Mutating a minibinder against a YceI family protein

The target is a YceI family protein from an unclassified Mucilaginibacter.

Target sequence: MRYICIILLTLFNITKTDQDLYTCKNARITLFSKALIEDIKATTSTGVSVFNAETGELNFSALISAFQFEKAFMQQHFNSDYMESDKFPRAIFKGKMQEHIDLTRDGIYPVSVVGELTVHGVTQKRTIQGSVTIRNGIISMASEFMVKCADHHIDIPQILFYHIAESIKVTVSATYNPYKNIP

Starting binder sequence: QEDAEEDLEELERDLDVLILVFQLMMKKEAKKNGGDDSPAAREIRRKFKKELKKILKKMKEFKKKKKQ

Computed backbone of the complex, before any changes:
């Protein structure tokens, strides 16, 4: 009897302190720009993210060299000429979700995330709209937003891209797991 | 060799996740206590160092396999 009560109290305290953080290590990120001659599209499924459900803090990191293009020529120029991925290997977002989401209630919740986006070594303040989906206790997030290449000092040759290539549509989706092993 | 490279990439993402987790936990603890030198903050650092050592050890082992 005494040992069972001690064990239960210990387990309760451990689980209470471990459930604020949620992680993703396979976030899908798509870059798209519709152009007159040839559309630009690249995708990675290697994005990482951490979400603190207590504070609303939400961080993402994406390795630039992990974006896959259909054409190797485009992928090579993306890394070497446009993004300079050997010098600026990651796109990073650090922000805070403005809404408090009840994780015990299934639903789709529109959210605003205020933070800083660093791309090509240039940081810009952004408010990014998105959604949080809670389904059977599983947290998923999705967003679609525009990034201007000039805001991050990214030069794209006009010969290959019509004016639309100056803005890139970014689509993000991530499904999160509870971070159970507090290091 | 392709499998070992994929496993190493997975460990690199695990490391990135761990670093982001640590940063958020320390920021929360520093805000709560007005600094980063509390018993809770020291415990977070100890756990982070332990997990970091585990990941780095596994990465070193996979790099040996890749060379072979």

All structures and effects on binding below are computational predictions, not measurements.

Per the model, E51F probably lowers affinity for the target relative to the starting design, which is the initial baseline. Binder E51, on helix 3, only grazes target P183, and with phenylalanine there the binder can no longer be placed reliably on the target. So slight a contact does not explain the loss, though trading a charged side chain for an aromatic one may disturb the binder itself. E51 stays.

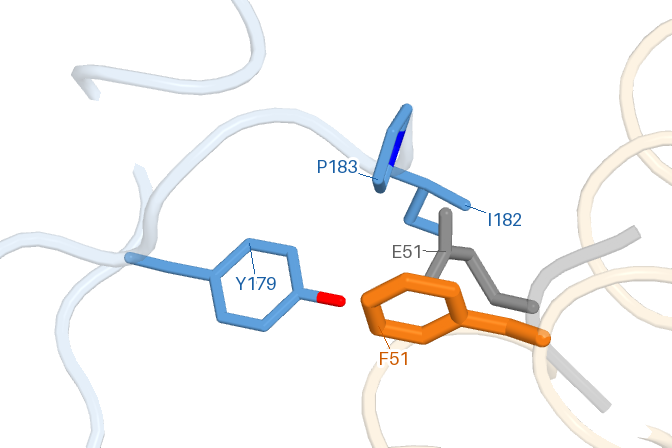
E51F is shown near target Y179, I182 and P183, with the old side chain gray, the new one orange and target residues blue. Here and below, any dashes link polar atoms that lie close in one sampled model; a bond that most other predictions lack is treated as absent in the text.

For the binder in complex with the target, L18F is predicted to be an affinity-reducing change. Binder L18 lies on helix 2 and makes only glancing contact with target Y179. The mutant has no dependable binding mode. The larger, rigid ring may fit poorly where leucine sits, but the contacts offer no clear cause. The mutation is dropped.

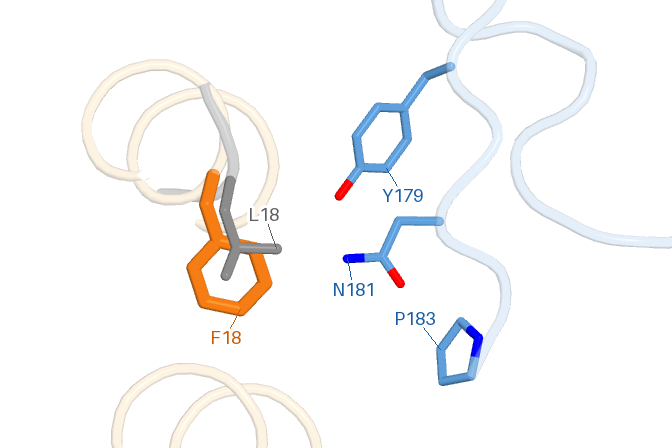
L18F is shown with target Y179, N181 and P183.

Introducing V21A/Q23E/L24Q/K27S into the binder is expected to keep its affinity about the same. All four positions are on helix 2, and the binder shifts on the target. A21 keeps target Y179 and Q24 keeps target E57, but both lose their nonpolar contact with target V50. S27 gives up the salt bridge that lysine makes to E57, while E23 turns a marginal contact with target K94 into a salt bridge. Gains and losses may cancel, although this mutant cannot separate them. The baseline is unchanged.

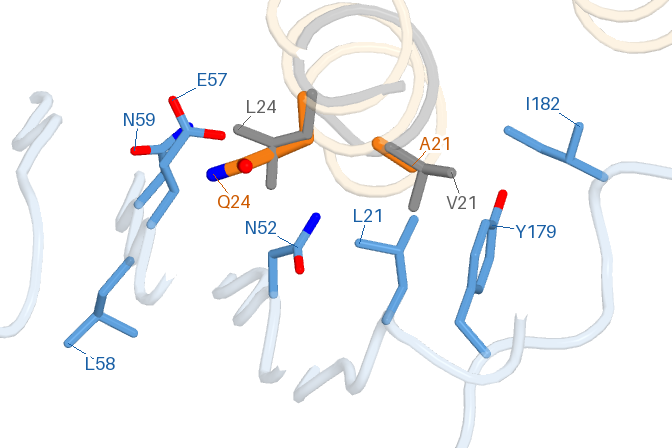
L24Q and V21A are shown with target residues including L21, N52, E57, N59 and Y179.

As a variant of the baseline, F48L is a weaker predicted binder. Binder F48, on helix 3, has no consistent contact with the target, yet leucine there leaves the complex poorly defined. Interface contacts do not account for this. One possibility is that the ring helps hold the binder's helices together. F48 is retained.

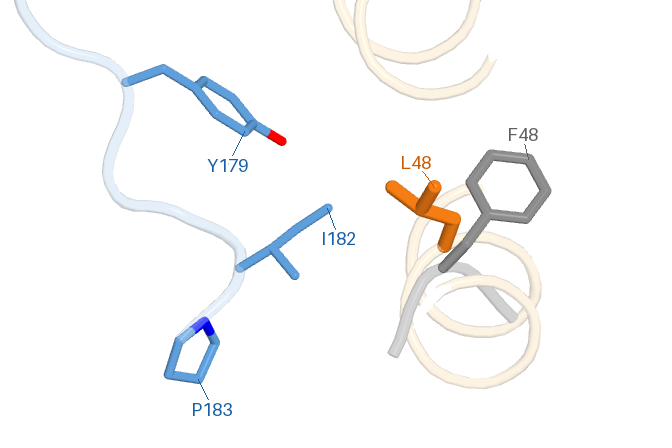
F48L is shown with target Y179, I182 and P183.

If L20A is engineered into the binder, the target is predicted to find it an essentially unchanged partner. Binder L20, midway along helix 2, rests against target V48 and V50, whereas alanine reaches only V50. The binder settles differently: its V17 gains contact with target K25, its E10 stops packing against that lysine, and its K47 leaves target I182 and P183. The interface seems able to adjust to a smaller side chain here, but with no gain the baseline keeps L20.

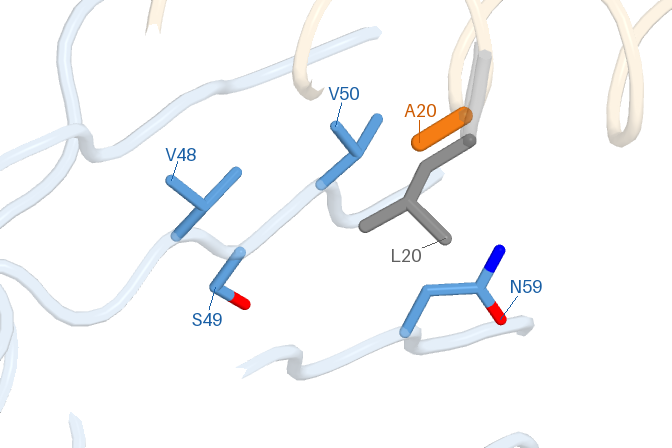
L20A is shown with target V48, S49, V50 and N59.

According to the model, R13F/D14E/L20P/E51P probably lowers affinity sharply. In the baseline, binder R13 hydrogen bonds to the backbone of target K25 and lies against K25, T46 and V48, while binder D14 forms a salt bridge with K25. The mutant yields no trustworthy complex. Phenylalanine cannot supply the arginine's hydrogen bond, and prolines are likely to distort helices 2 and 3. Either could contribute, but no single mutation can be blamed, and none is kept.

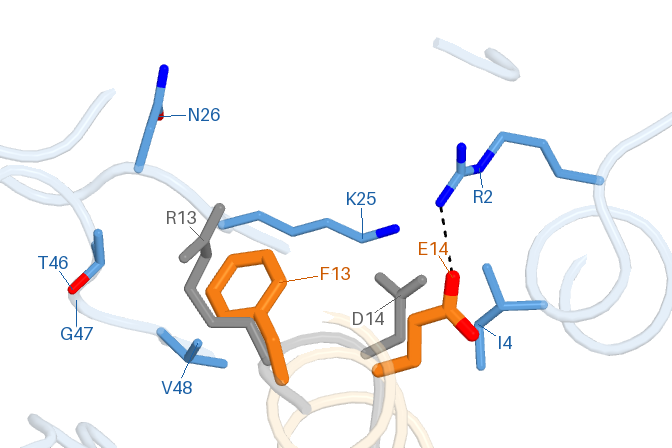
R13F and D14E are shown with target residues including K25, N26, T46 and V48.

In the modelled complex, L24H is an affinity-reducing change. Binder L24, on helix 2, sits against target V50 and E57, and with histidine the binder's placement becomes uncertain. A flat, polar ring plausibly covers the valine less well than leucine's branched hydrocarbon does. L24 stays.

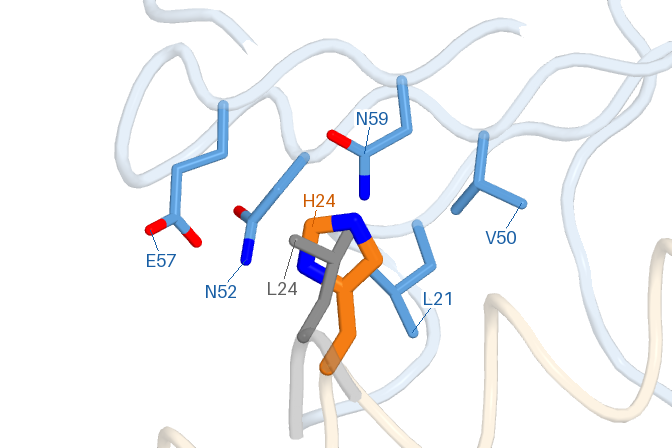
L24H is shown with target L21, V50, N52, E57 and N59.

Introducing L24W lowers the binder's predicted affinity. Tryptophan offers ample nonpolar surface in place of the leucine that meets target V50 and E57, yet no well-defined complex emerges. Since histidine also fares poorly while glutamine is tolerated alongside other mutations, shape may matter more here than hydrophobicity alone, with rings fitting badly. The baseline stands.

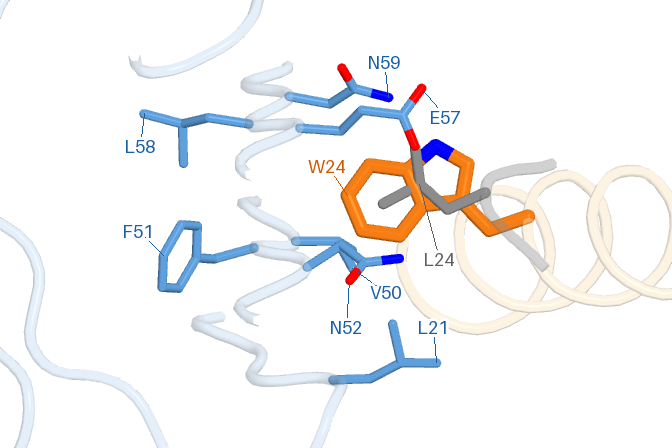
L24W is shown with target residues including V50, N52, E57 and N59.

With E10Y/V17F/L24H/F48L, the modelled complex seems more loosely bound. Tyrosine removes the charge with which binder E10 pairs with target K25, and phenylalanine adds bulk where binder V17 nestles against target T23 and V48. The new contacts cannot be read with confidence. L24H and F48L are each unfavorable alone, so the result says little about E10Y or V17F. The set is discarded.

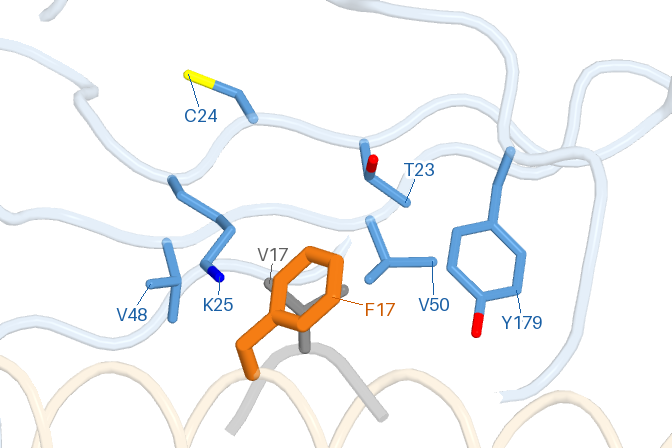
V17F is shown with target residues including T23, K25, V48 and Y179.

Compared with the baseline, L24R is predicted to be a far weaker binder. A long, positively charged side chain replaces the leucine beside target V50 and E57. Pairing with E57 might look attractive, but the model finds no reliable bound arrangement. The likely difficulty is fitting a large, strongly hydrated group into a space that suits a medium-sized, uncharged one. L24 again remains.

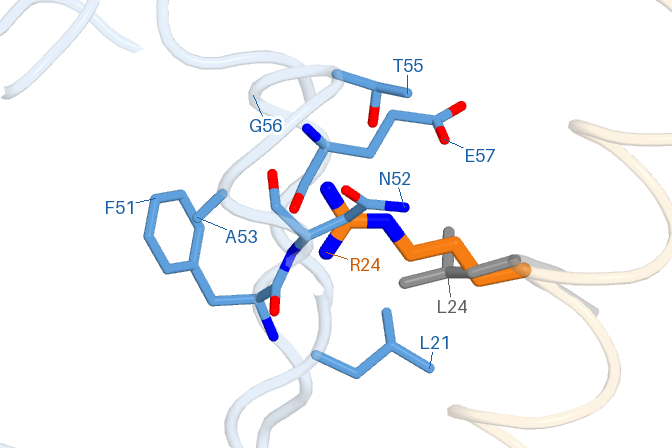
L24R is laid onto the baseline's pose, with target residues including L21, N52, T55 and E57.

If K28Q is built into the binder, the target is expected to find it a tighter partner. Binder K28, toward the far end of helix 2, forms salt bridges with target loop residues D20 and E54. Glutamine gives these up and hydrogen bonds to target N52. The binder also shifts, bringing its V17 against target K25 and easing its K47 off target I182. Exposed salt bridges often contribute little net energy, so a shorter, neutral amide may let the helix seat better. K28Q becomes the baseline.

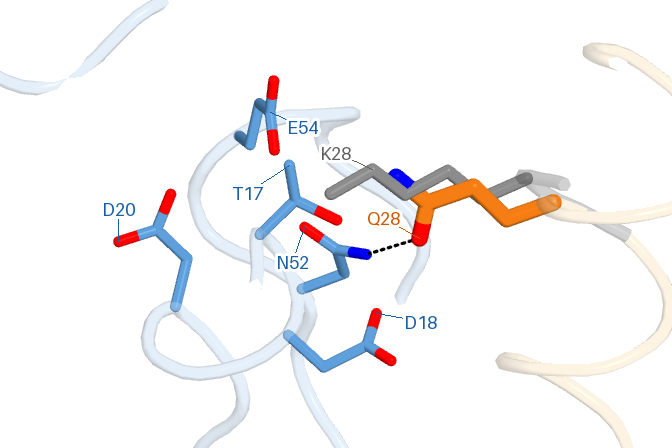
K28Q is shown with target residues including D20, N52 and E54.

Per the model, D16E probably boosts affinity over the K28Q baseline. Binder D16, on helix 2, already touches target V48 and forms a salt bridge with target R90. Glutamate keeps both interactions, packs against target S61 and R90, and hydrogen bonds to S61. The extra methylene appears to give the same charge a more useful reach. Elsewhere, binder K27 gains packing against target E57, and binder L20 loses contact with target S49. The baseline is now D16E/K28Q.

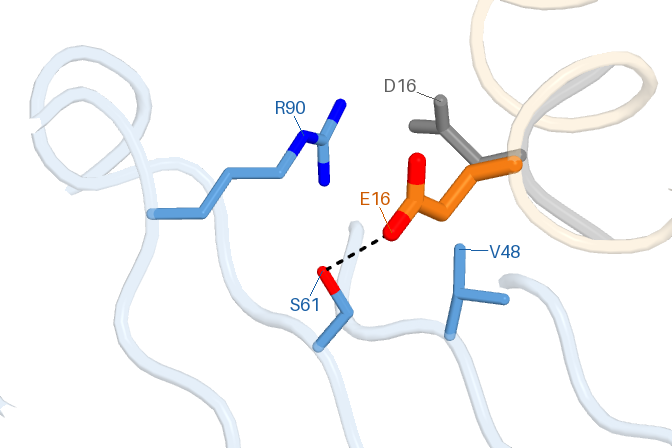
D16E is shown with target V48, S61 and R90.

For this complex, E10P/R13K/Q28M/K47L is computed to be a strongly affinity-reducing change. Each of these binder residues makes a polar contact in the baseline: E10 pairs with target K25, R13 bonds to that residue's backbone, Q28 bonds to target N52 while touching T55, and K47 bonds to the backbone of target I182. The mutant has no convincing bound position. Proline, methionine and leucine side chains cannot form such bonds, lysine lacks arginine's broad guanidinium group, and proline may also strain helix 2. Their individual effects are unresolved, and all are dropped.

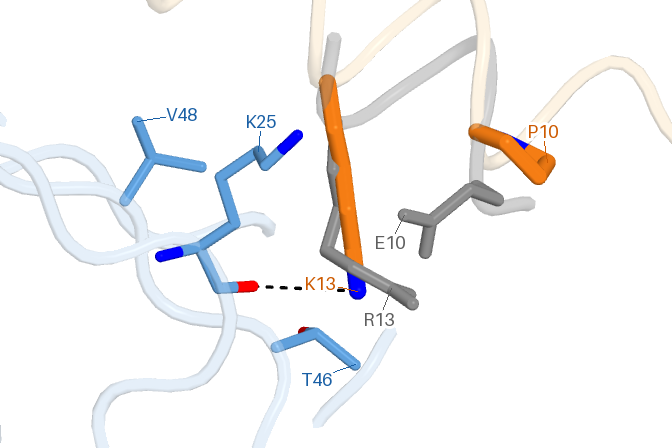
R13K and E10P are shown with target K25, T46 and V48.

Introducing E10S/V17I/V21A/K47N raises the binder's predicted affinity. Binder S10 replaces the salt bridge to target K25 with a hydrogen bond. I17 keeps valine's contacts with target T23, V48 and Y179 and also reaches K25, which V17 does not in the current baseline. A21 still meets target V50 and Y179, and N47 keeps target P183 while releasing I182. Positions 17 and 21 are one helical turn apart, so enlarging one and shrinking the other may improve the fit, but no mutation is isolated here. All four enter the baseline.

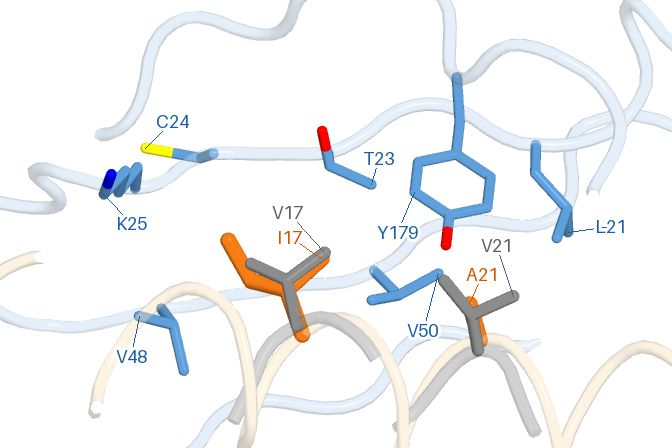
V17I and V21A are shown with target residues including T23, K25, V48, V50 and Y179.

With L20I, the predicted complex seems about as tightly bound. Isoleucine at binder position 20 lies against target V50 and N59, just as leucine now does. Binder A21 loses contact with V50 and binder Q23 loses its hydrogen bond to target K94, at no evident cost. Together with L20A, this suggests that the position accepts a range of aliphatic side chains. L20 is kept.

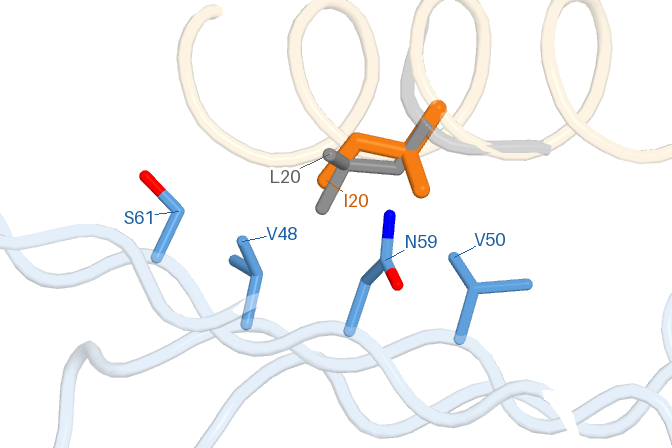
L20I is shown with target V48, V50, N59 and S61.

As a variant of the baseline, K50R is modelled as a roughly equally effective binder. Neither lysine nor arginine at this helix 3 position makes lasting contact with the target, and the charge is preserved, which probably explains the indifference. The mutation is not carried forward.

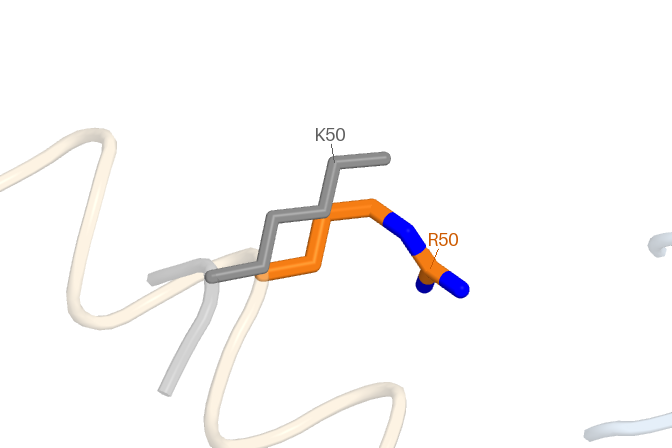
K50R is shown with no target residue close enough to be drawn.

The best design overall is E10S/D16E/V17I/V21A/K28Q/K47N. It is predicted to bind far better than the starting design, and its interface is modelled with confidence.

Final binder sequence: QEDAEEDLESLERDLEILILAFQLMMKQEAKKNGGDDSPAAREIRRNFKKELKKILKKMKEFKKKKKQ

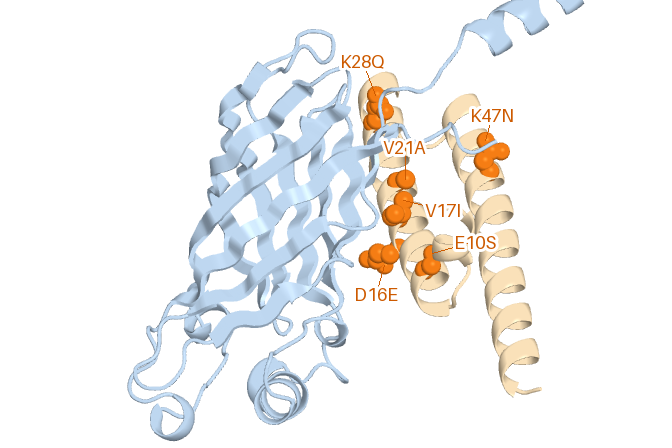
The whole final complex is shown with the target pale blue, the binder pale orange and the side chains that differ from the start as orange spheres.

The predictions favor a binder that lays helix 2 across the target's strands, with aliphatic side chains at binder positions 17, 20, 21 and 24 covering target V48, V50 and Y179, and binder M25 meeting target L21. Isoleucine at 17 and alanine at 21 belong to a favorable combination, and position 20 accepts leucine, isoleucine or alanine. Position 24 is more selective: leucine suits it, and glutamine is tolerated in the one combination tried.

Around this nonpolar center, the predictions favor polar side chains of suitable length. The clearest cases are glutamate at binder position 16, reaching target S61 and R90, and glutamine at 28, which hydrogen bonds to target N52 and D20 in the final complex. Binder S10, R13 and D14 gather around target K25, and binder K27 pairs with target E57, though none of these is tested alone.

The predictions argue against histidine, tryptophan and especially arginine at binder position 24. They also disfavor L18F, F48L and E51F, even though those positions have little or no contact with the target. Helical prolines and replacements of R13 appear only in combinations that fare far worse, so both are best avoided, although their separate costs are unknown.